Designing a minibinder against Lacticaseibacillus saniviri carbonic anhydrase

The surface this binder covers on the carbonic anhydrase of Lacticaseibacillus saniviri is made largely of loops. It takes in the enzyme's N-terminal stretch, the side of a neighbouring β-sheet and a proline-containing loop from later in the chain. The binder has 63 residues and lies across this surface with three helices and their connecting loops.

Target sequence: MKTIDTLEGLAMPELDYQHQNIWPNDFGQQQSPIALTDAIPADAIELAITQPWRINQEIDDATCIRLNGIGQTIIDAQPFQFQQAHFHAPAEHFVNSDVVAELHLVHQSAVGGLAVIGLPIYLGKANATFQSVLNHFERRHTTAIELELTTLLPSHGYLYHYIGSLTTPPLTEGVQWYLIDDKKLTVSPQQLAAYQASFVPNNREIQVRNHRRLLYQAFQIKERR

Starting binder: MKNYDKPISEMTDEELVELAREFLVLRHGYRPPPGTPKKSLIGYLRAYRNREQLEEVARFLRR

Co-folded model of the target and the binder:
């Protein structure tokens, strides 16, 4: 199997967000993103980051900046391998009208199940991590980078949890979504503009919730051993 | 051995499924979950705007 490193210099094809309404969807009615309204309180959940989310590649994949890496996360007793992070601007899930972008932290279990931790992003103070991402960005290239993303998570707070889908083709359902609206994750207007200069809007429109439960849960990051 | 220069339009469904699996790993950094329908994997390839670039990447992945 080829990797992104062996594709250095090849142009990646762009997803057609202008015609997202005709993306094939053979899964059904449990699509993402959704509006995060009318959540039901549920029992607290534990998160453990047992291996830090360490990024070693930054990729211009023509649709977004993708940050490939490694790490291990236990979410409510279920282990996942961290695979990659990427940004959407505008945001995908509706949280409130002040959110300007969304960071996705994509995880996969050993048996192939997907979990995504989503972090709404606001305008505010410049973000040093996001600045490093922008500084290493090279159009049509994969760049070596060393970042750790774990510090972008608050140590405790509240999250929204629901079952949805990938927000890009193949629109696979069964994705466990955990949206953490910290309100303290910000980028400056200049940083947002720099990202948006490289990419057309790369957000999928809000999908119908279709009676899915949306849980609202306290969480904390648990230090183990 | 397979014809690695075969255009996407000439591929069988099984060839398209394997291409989509490899492209999804390349593009998104994860494997398709078990039970992902073949039709959805084939349809995934149709979501891209620039078909010549997709063909170039497809040839690379199959070499």
């Amino acid at each position: 199997m080829k990797t992104i490193d062996t594709l250095e210099g090849l142009a990646m094809p762009e997803l057609d967000y202008q015609h997202q309404n005709i993306w094939p969807n053979d899964f059904g009615q449990q699509q993402s993103p959704i509006a995060l309204t009318d959540a039901i309180p549920a029992d607290a959940i534990e998160l453990a980051i047992t291996q830090p989310w360490r990024i070693n590649q930054e990729i211009d994949d023509a649709t977004c900046i993708r940050l490939n890496g490694i790490g291990q996360t236990i979410i409510d007793a279920q282990p996942f391998q961290f695979q990659q992070a990427h940004f959407h601007a505008p945001a995908e899930h509706f949280v409130n009208s002040d959110v300007v972008a969304e960071l996705h932290l994509v995880h996969q279990s050993a048996v192939g199940g997907l979990a995504v931790i989503g972090l709404p992003i606001y305008l505010g103070k410049a973000n040093a991590t996001f600045q490093s991402v922008l500084n290493h960005f090279e159009r049509r290239h994969t760049t070596a980078i060393e970042l750790e993303l774990t510090t972008l998570l608050p140590s405790h707070g509240y999250l929204y949890h629901y079952i949805g889908s990938l927000t890009t083709p193949p629109l696979t359902e069964g994705v466990q979504w955990y949206l953490i609206d910290d309100k303290k994750l910000t980028v400056s207007p200049q940083q947002l503009a720099a990202y948006q200069a490289s990419f057309v809007p790369n957000n999928r429109e809000i999908q119908v919730r279709n009676h899915r439960r949306l849980l609202y849960q306290a969480f904390q990051i648990k230090e183990r051993r | 051995m397979k014809n690695y220069d075969k255009p996407i339009s000439e591929m069988t469904d099984e060839e398209l499924v394997e291409l989509a699996r490899e492209f999804l790993v390349l593009r998104h950094g994860y494997r398709p979950p078990p039970g992902t329908p073949k039709k959805s994997l084939i349809g995934y390839l149709r979501a891209y705007r620039n078909r010549e670039q997709l063909e170039e990447v497809a040839r690379f992945l199959r070499r």

All the structures here are predicted, and every verdict on binding comes from scoring their interfaces rather than from measurement. Each design makes one replacement in the incumbent, the best binder so far, and is compared with it.

The first design, L24F in the binder's first helix, greatly improves predicted binding. The leucine rests on target P170, and the phenylalanine keeps that contact while also reaching target L166. A broad aromatic ring probably covers this nonpolar patch more fully. Its neighbours adjust too: binder Y30 gives up target L166 and meets Q84, and binder T36 settles against target P170. This design becomes the incumbent.

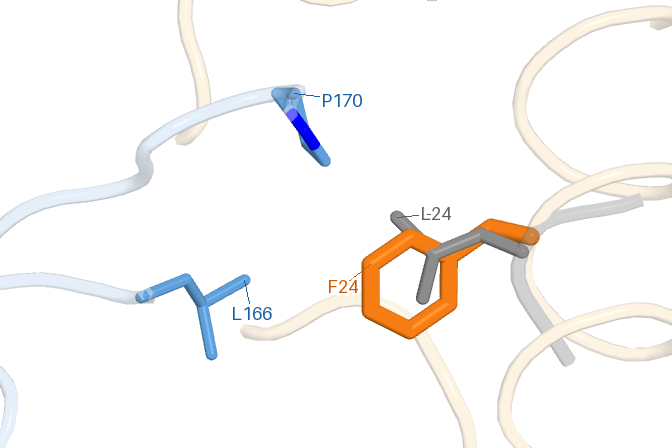
L24F beside target L166 and P170, with the old side chain in gray, the new one in orange and target residues in blue. In every panel, a dashed line is a polar contact in that particular model; some don't hold up in repeat predictions, and the text doesn't count them.

With F60R, in the third helix, predicted binding is essentially unchanged. The phenylalanine lies against target K2, T6, L7 and L10. Arginine retains T6 and L10 and adds a hydrogen bond to the T6 backbone, which may offset the lost packing. The incumbent keeps F60.

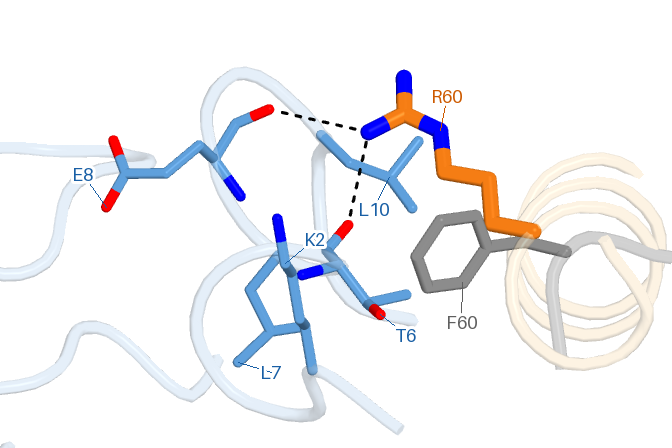
F60R with target K2, T6, L7, E8 and L10.

R31L, in the loop after the first helix, reduces predicted binding. Both residues hydrogen-bond to target Q108 through their own backbone, so the direct contact survives. Some way off, binder R49 loses its salt bridge to target D16, but the contacts offer no clear explanation. R31 stays.

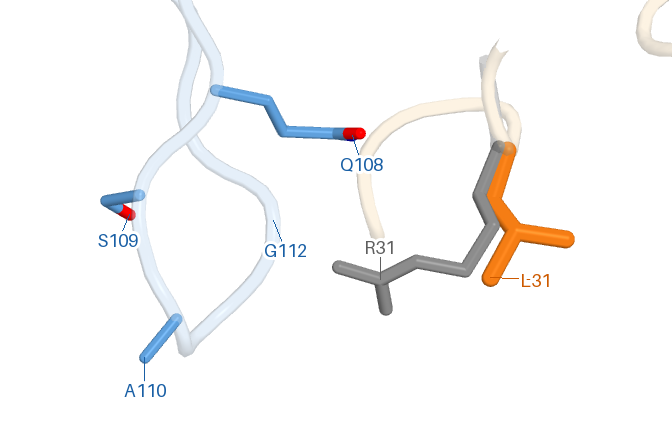
R31L near target Q108, S109, A110 and G112.

Replacing the arginine between the second and third helices, R49F, makes no real difference to predicted binding. The arginine forms the salt bridge with target D16 and a main-chain hydrogen bond with target E14, whereas phenylalanine simply leans on target P13. Binder A47 also loses its backbone bond to target D16. These polar links appear dispensable, or at least exchangeable for nonpolar contact, and the incumbent stands.

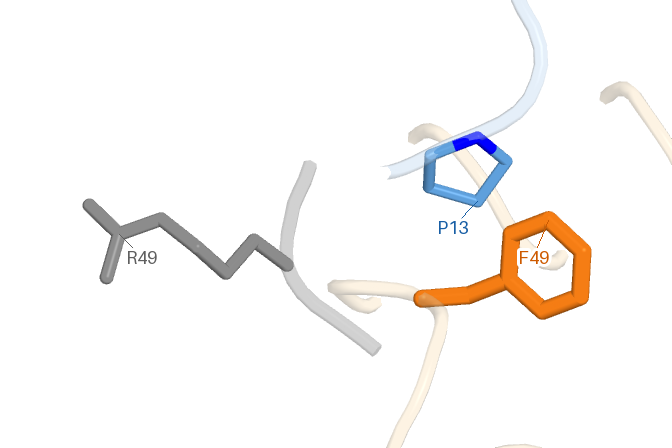
R49F beside target P13, with the old binder superimposed on the new pose.

Predicted binding is reduced by V57K, in the third helix. The valine only grazes target A11 and P13, while lysine reaches target L10 and hydrogen-bonds to its backbone. In the first helix, however, binder F23, V25 and L26 lose their contacts with target M12, M1 and T3, respectively. A long, charged side chain may disturb how the helices sit on this largely nonpolar stretch, so valine is retained.

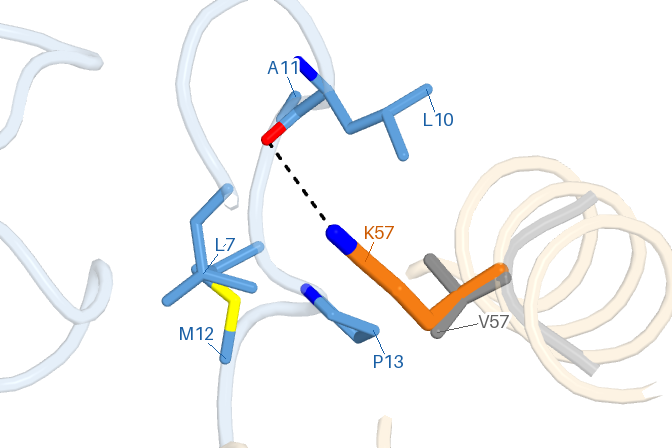
V57K with target L7, L10, A11, M12 and P13.

The design carrying Y48E, just past the second helix, also shows reduced predicted binding. Tyrosine spreads across target P13, E14 and L15, but glutamate touches only P13. Binder R27 loses its salt bridge with target D61 as well. The likely cost is in giving up a broad ring and bringing negative charge close to the target's acidic E14. Y48 remains.

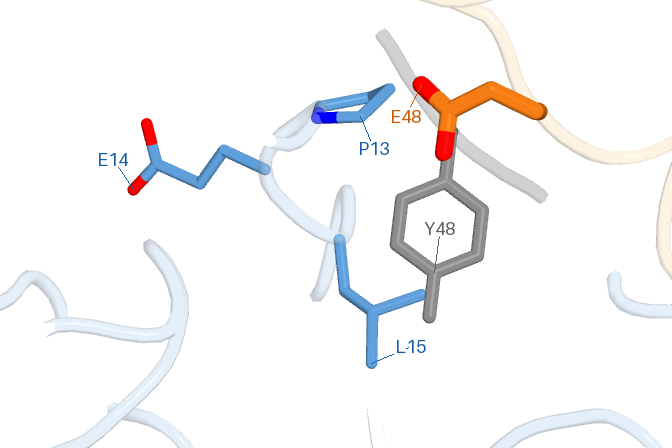
Y48E against target P13, E14 and L15.

Y30F, in the loop following the first helix, leaves predicted binding about where it was. Either ring packs against Q83, Q84, V106 and L114 on the target's sheet, and phenylalanine also touches target Q108. The hydroxyl seems to contribute little. The incumbent keeps its tyrosine.

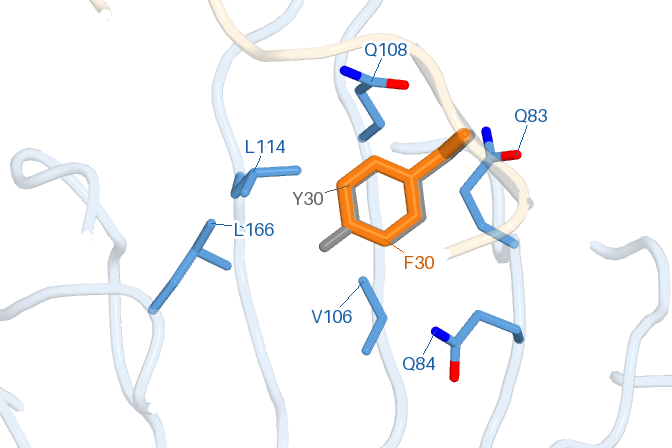
Y30F among target Q83, Q84, V106, Q108, L114 and L166.

At the end of the second helix, A47G has no appreciable effect on predicted binding. Alanine contacts target W23 and P169 and makes a backbone hydrogen bond to target D16. Glycine loses these and merely brushes target L15, W23 and P24. Neither the methyl group nor that bond looks essential, though the replacement is not adopted.

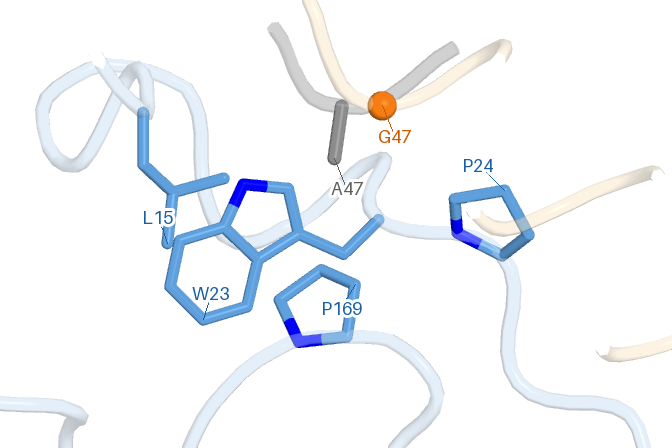
A47G near target L15, W23, P24 and P169.

Q53F, in the third helix, reduces predicted binding. Glutamine touches target A11 and P13 and hydrogen-bonds to the A11 backbone. Phenylalanine gives up that bond and spreads along target L10 through P13, while binder F23 loses target P13 and binder L26 loses target M12. The ring may be crowding out packing that the first helix already supplies. Q53 is kept.

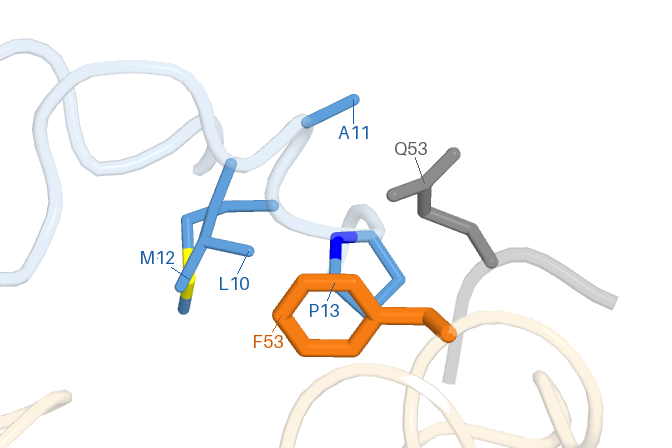
Q53F alongside target L10, A11, M12 and P13.

Predicted binding holds level with G43W, in the second helix. Glycine scarcely reaches target P24, and tryptophan packs against it, although binder A47 loses target W23. There seems to be room for bulk here but little reward for it, and the incumbent is unaltered.

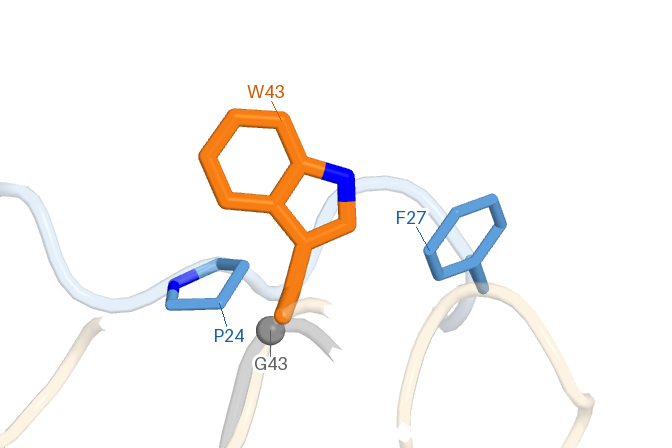
G43W with target P24 and F27.

Returning to the end of the second helix, A47P reduces predicted binding. Proline holds no stable contact where alanine met target D16, W23 and P169, and the whole binder shifts. Binder F23 comes off target M12 and P13, and binder F24 comes off target L166. Since glycine also sheds the alanine's contacts without penalty, the likelier cause is proline's rigid ring distorting the backbone. Alanine stays.

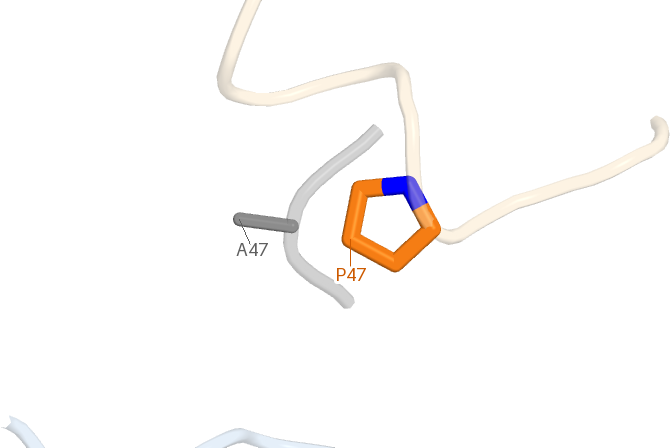
A47P with the old binder superimposed on the new pose, where no target residue is near enough to draw.

R27L, in the first helix, improves predicted binding. Arginine packs against target M12 and D61 and forms a salt bridge with the latter. Leucine lets go of D61 but keeps M12 and the hydrogen bond from its own backbone to target R66. A compact nonpolar side chain plausibly suits the methionine better, and it removes a positive charge from the vicinity of R66. This design becomes the incumbent, carrying L24F/R27L.

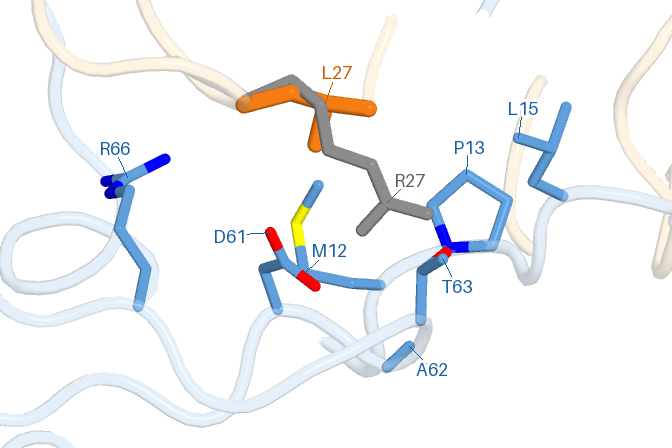
R27L among target M12, P13, L15, D61, T63 and R66.

In the loop before the third helix, N50D reduces predicted binding. Asparagine hydrogen-bonds to the backbone of target E14, whereas aspartate makes only glancing contact with target P13 and E14. Aspartate has no side-chain hydrogen to donate, and its charge probably sits poorly beside the glutamate, echoing Y48E. N50 is retained.

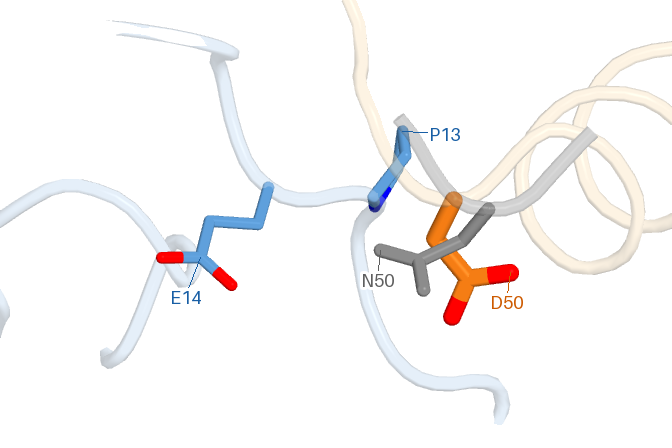
N50D next to target P13 and E14.

With L61K, near the end of the third helix, predicted binding is sharply reduced. Leucine packs against target K2, but lysine finds no lasting contact. Binder F60 and R63 lose target K2 too, and binder L26 loses target T3. Repulsion between the lysines, together with the loss of a nonpolar side chain, may loosen the hold on the target's N-terminus. The incumbent keeps L61.

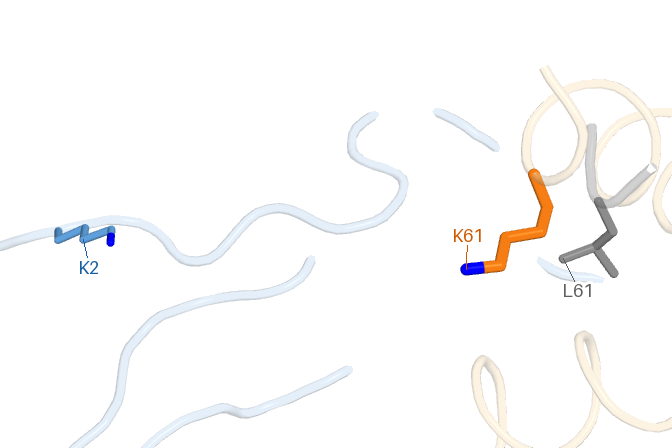
L61K beside target K2.

Y44M, in the second helix, leaves predicted binding effectively unchanged. Methionine lies against target P169 and P170 just as tyrosine does, which suggests that nonpolar cover is enough and a ring is optional. The tyrosine stays.

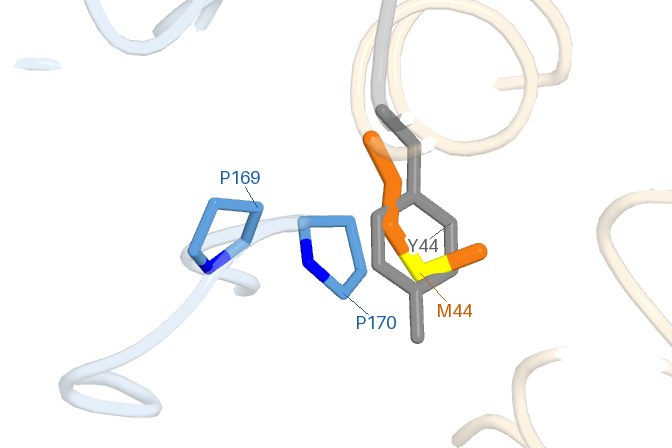
Y44M against target P169 and P170.

The best design overall is L24F/R27L, with a confidently modelled interface and predicted binding greatly improved over the starting binder.

Final binder: MKNYDKPISEMTDEELVELAREFFVLLHGYRPPPGTPKKSLIGYLRAYRNREQLEEVARFLRR

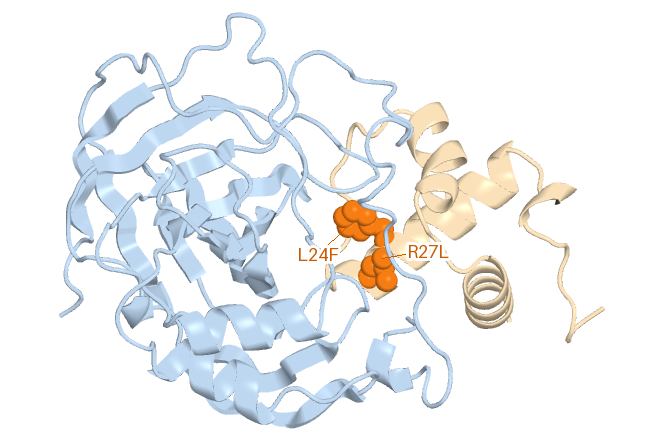
The final complex, with the target in pale blue, the binder in pale orange and the L24F/R27L side chains as orange spheres.

For this target, the predictions favor nonpolar packing from the binder's first helix: an aromatic ring at position 24 over target L166 and P170, and leucine in preference to arginine at 27 beside target M12. Along the target's N-terminal stretch, they favor leucine at binder position 61, a small nonpolar residue at 57, tyrosine at 48, and neutral amides at 50 and 53. Arginine is preferred to leucine at 31, for reasons the contacts leave open. Binder positions 30 and 44 pack equally well with the other nonpolar side chains tried, and 43, 49 and 60 each tolerate a very different residue.

The replacements to avoid, by the same predictions, are acidic residues at binder positions 48 and 50 near target E14, lysine at 57 or 61, a bulky ring at 53 and proline at 47. An added contact or salt bridge is no guarantee of better predicted binding, and the models favor side chains that fit their own patch while leaving the first helix well seated.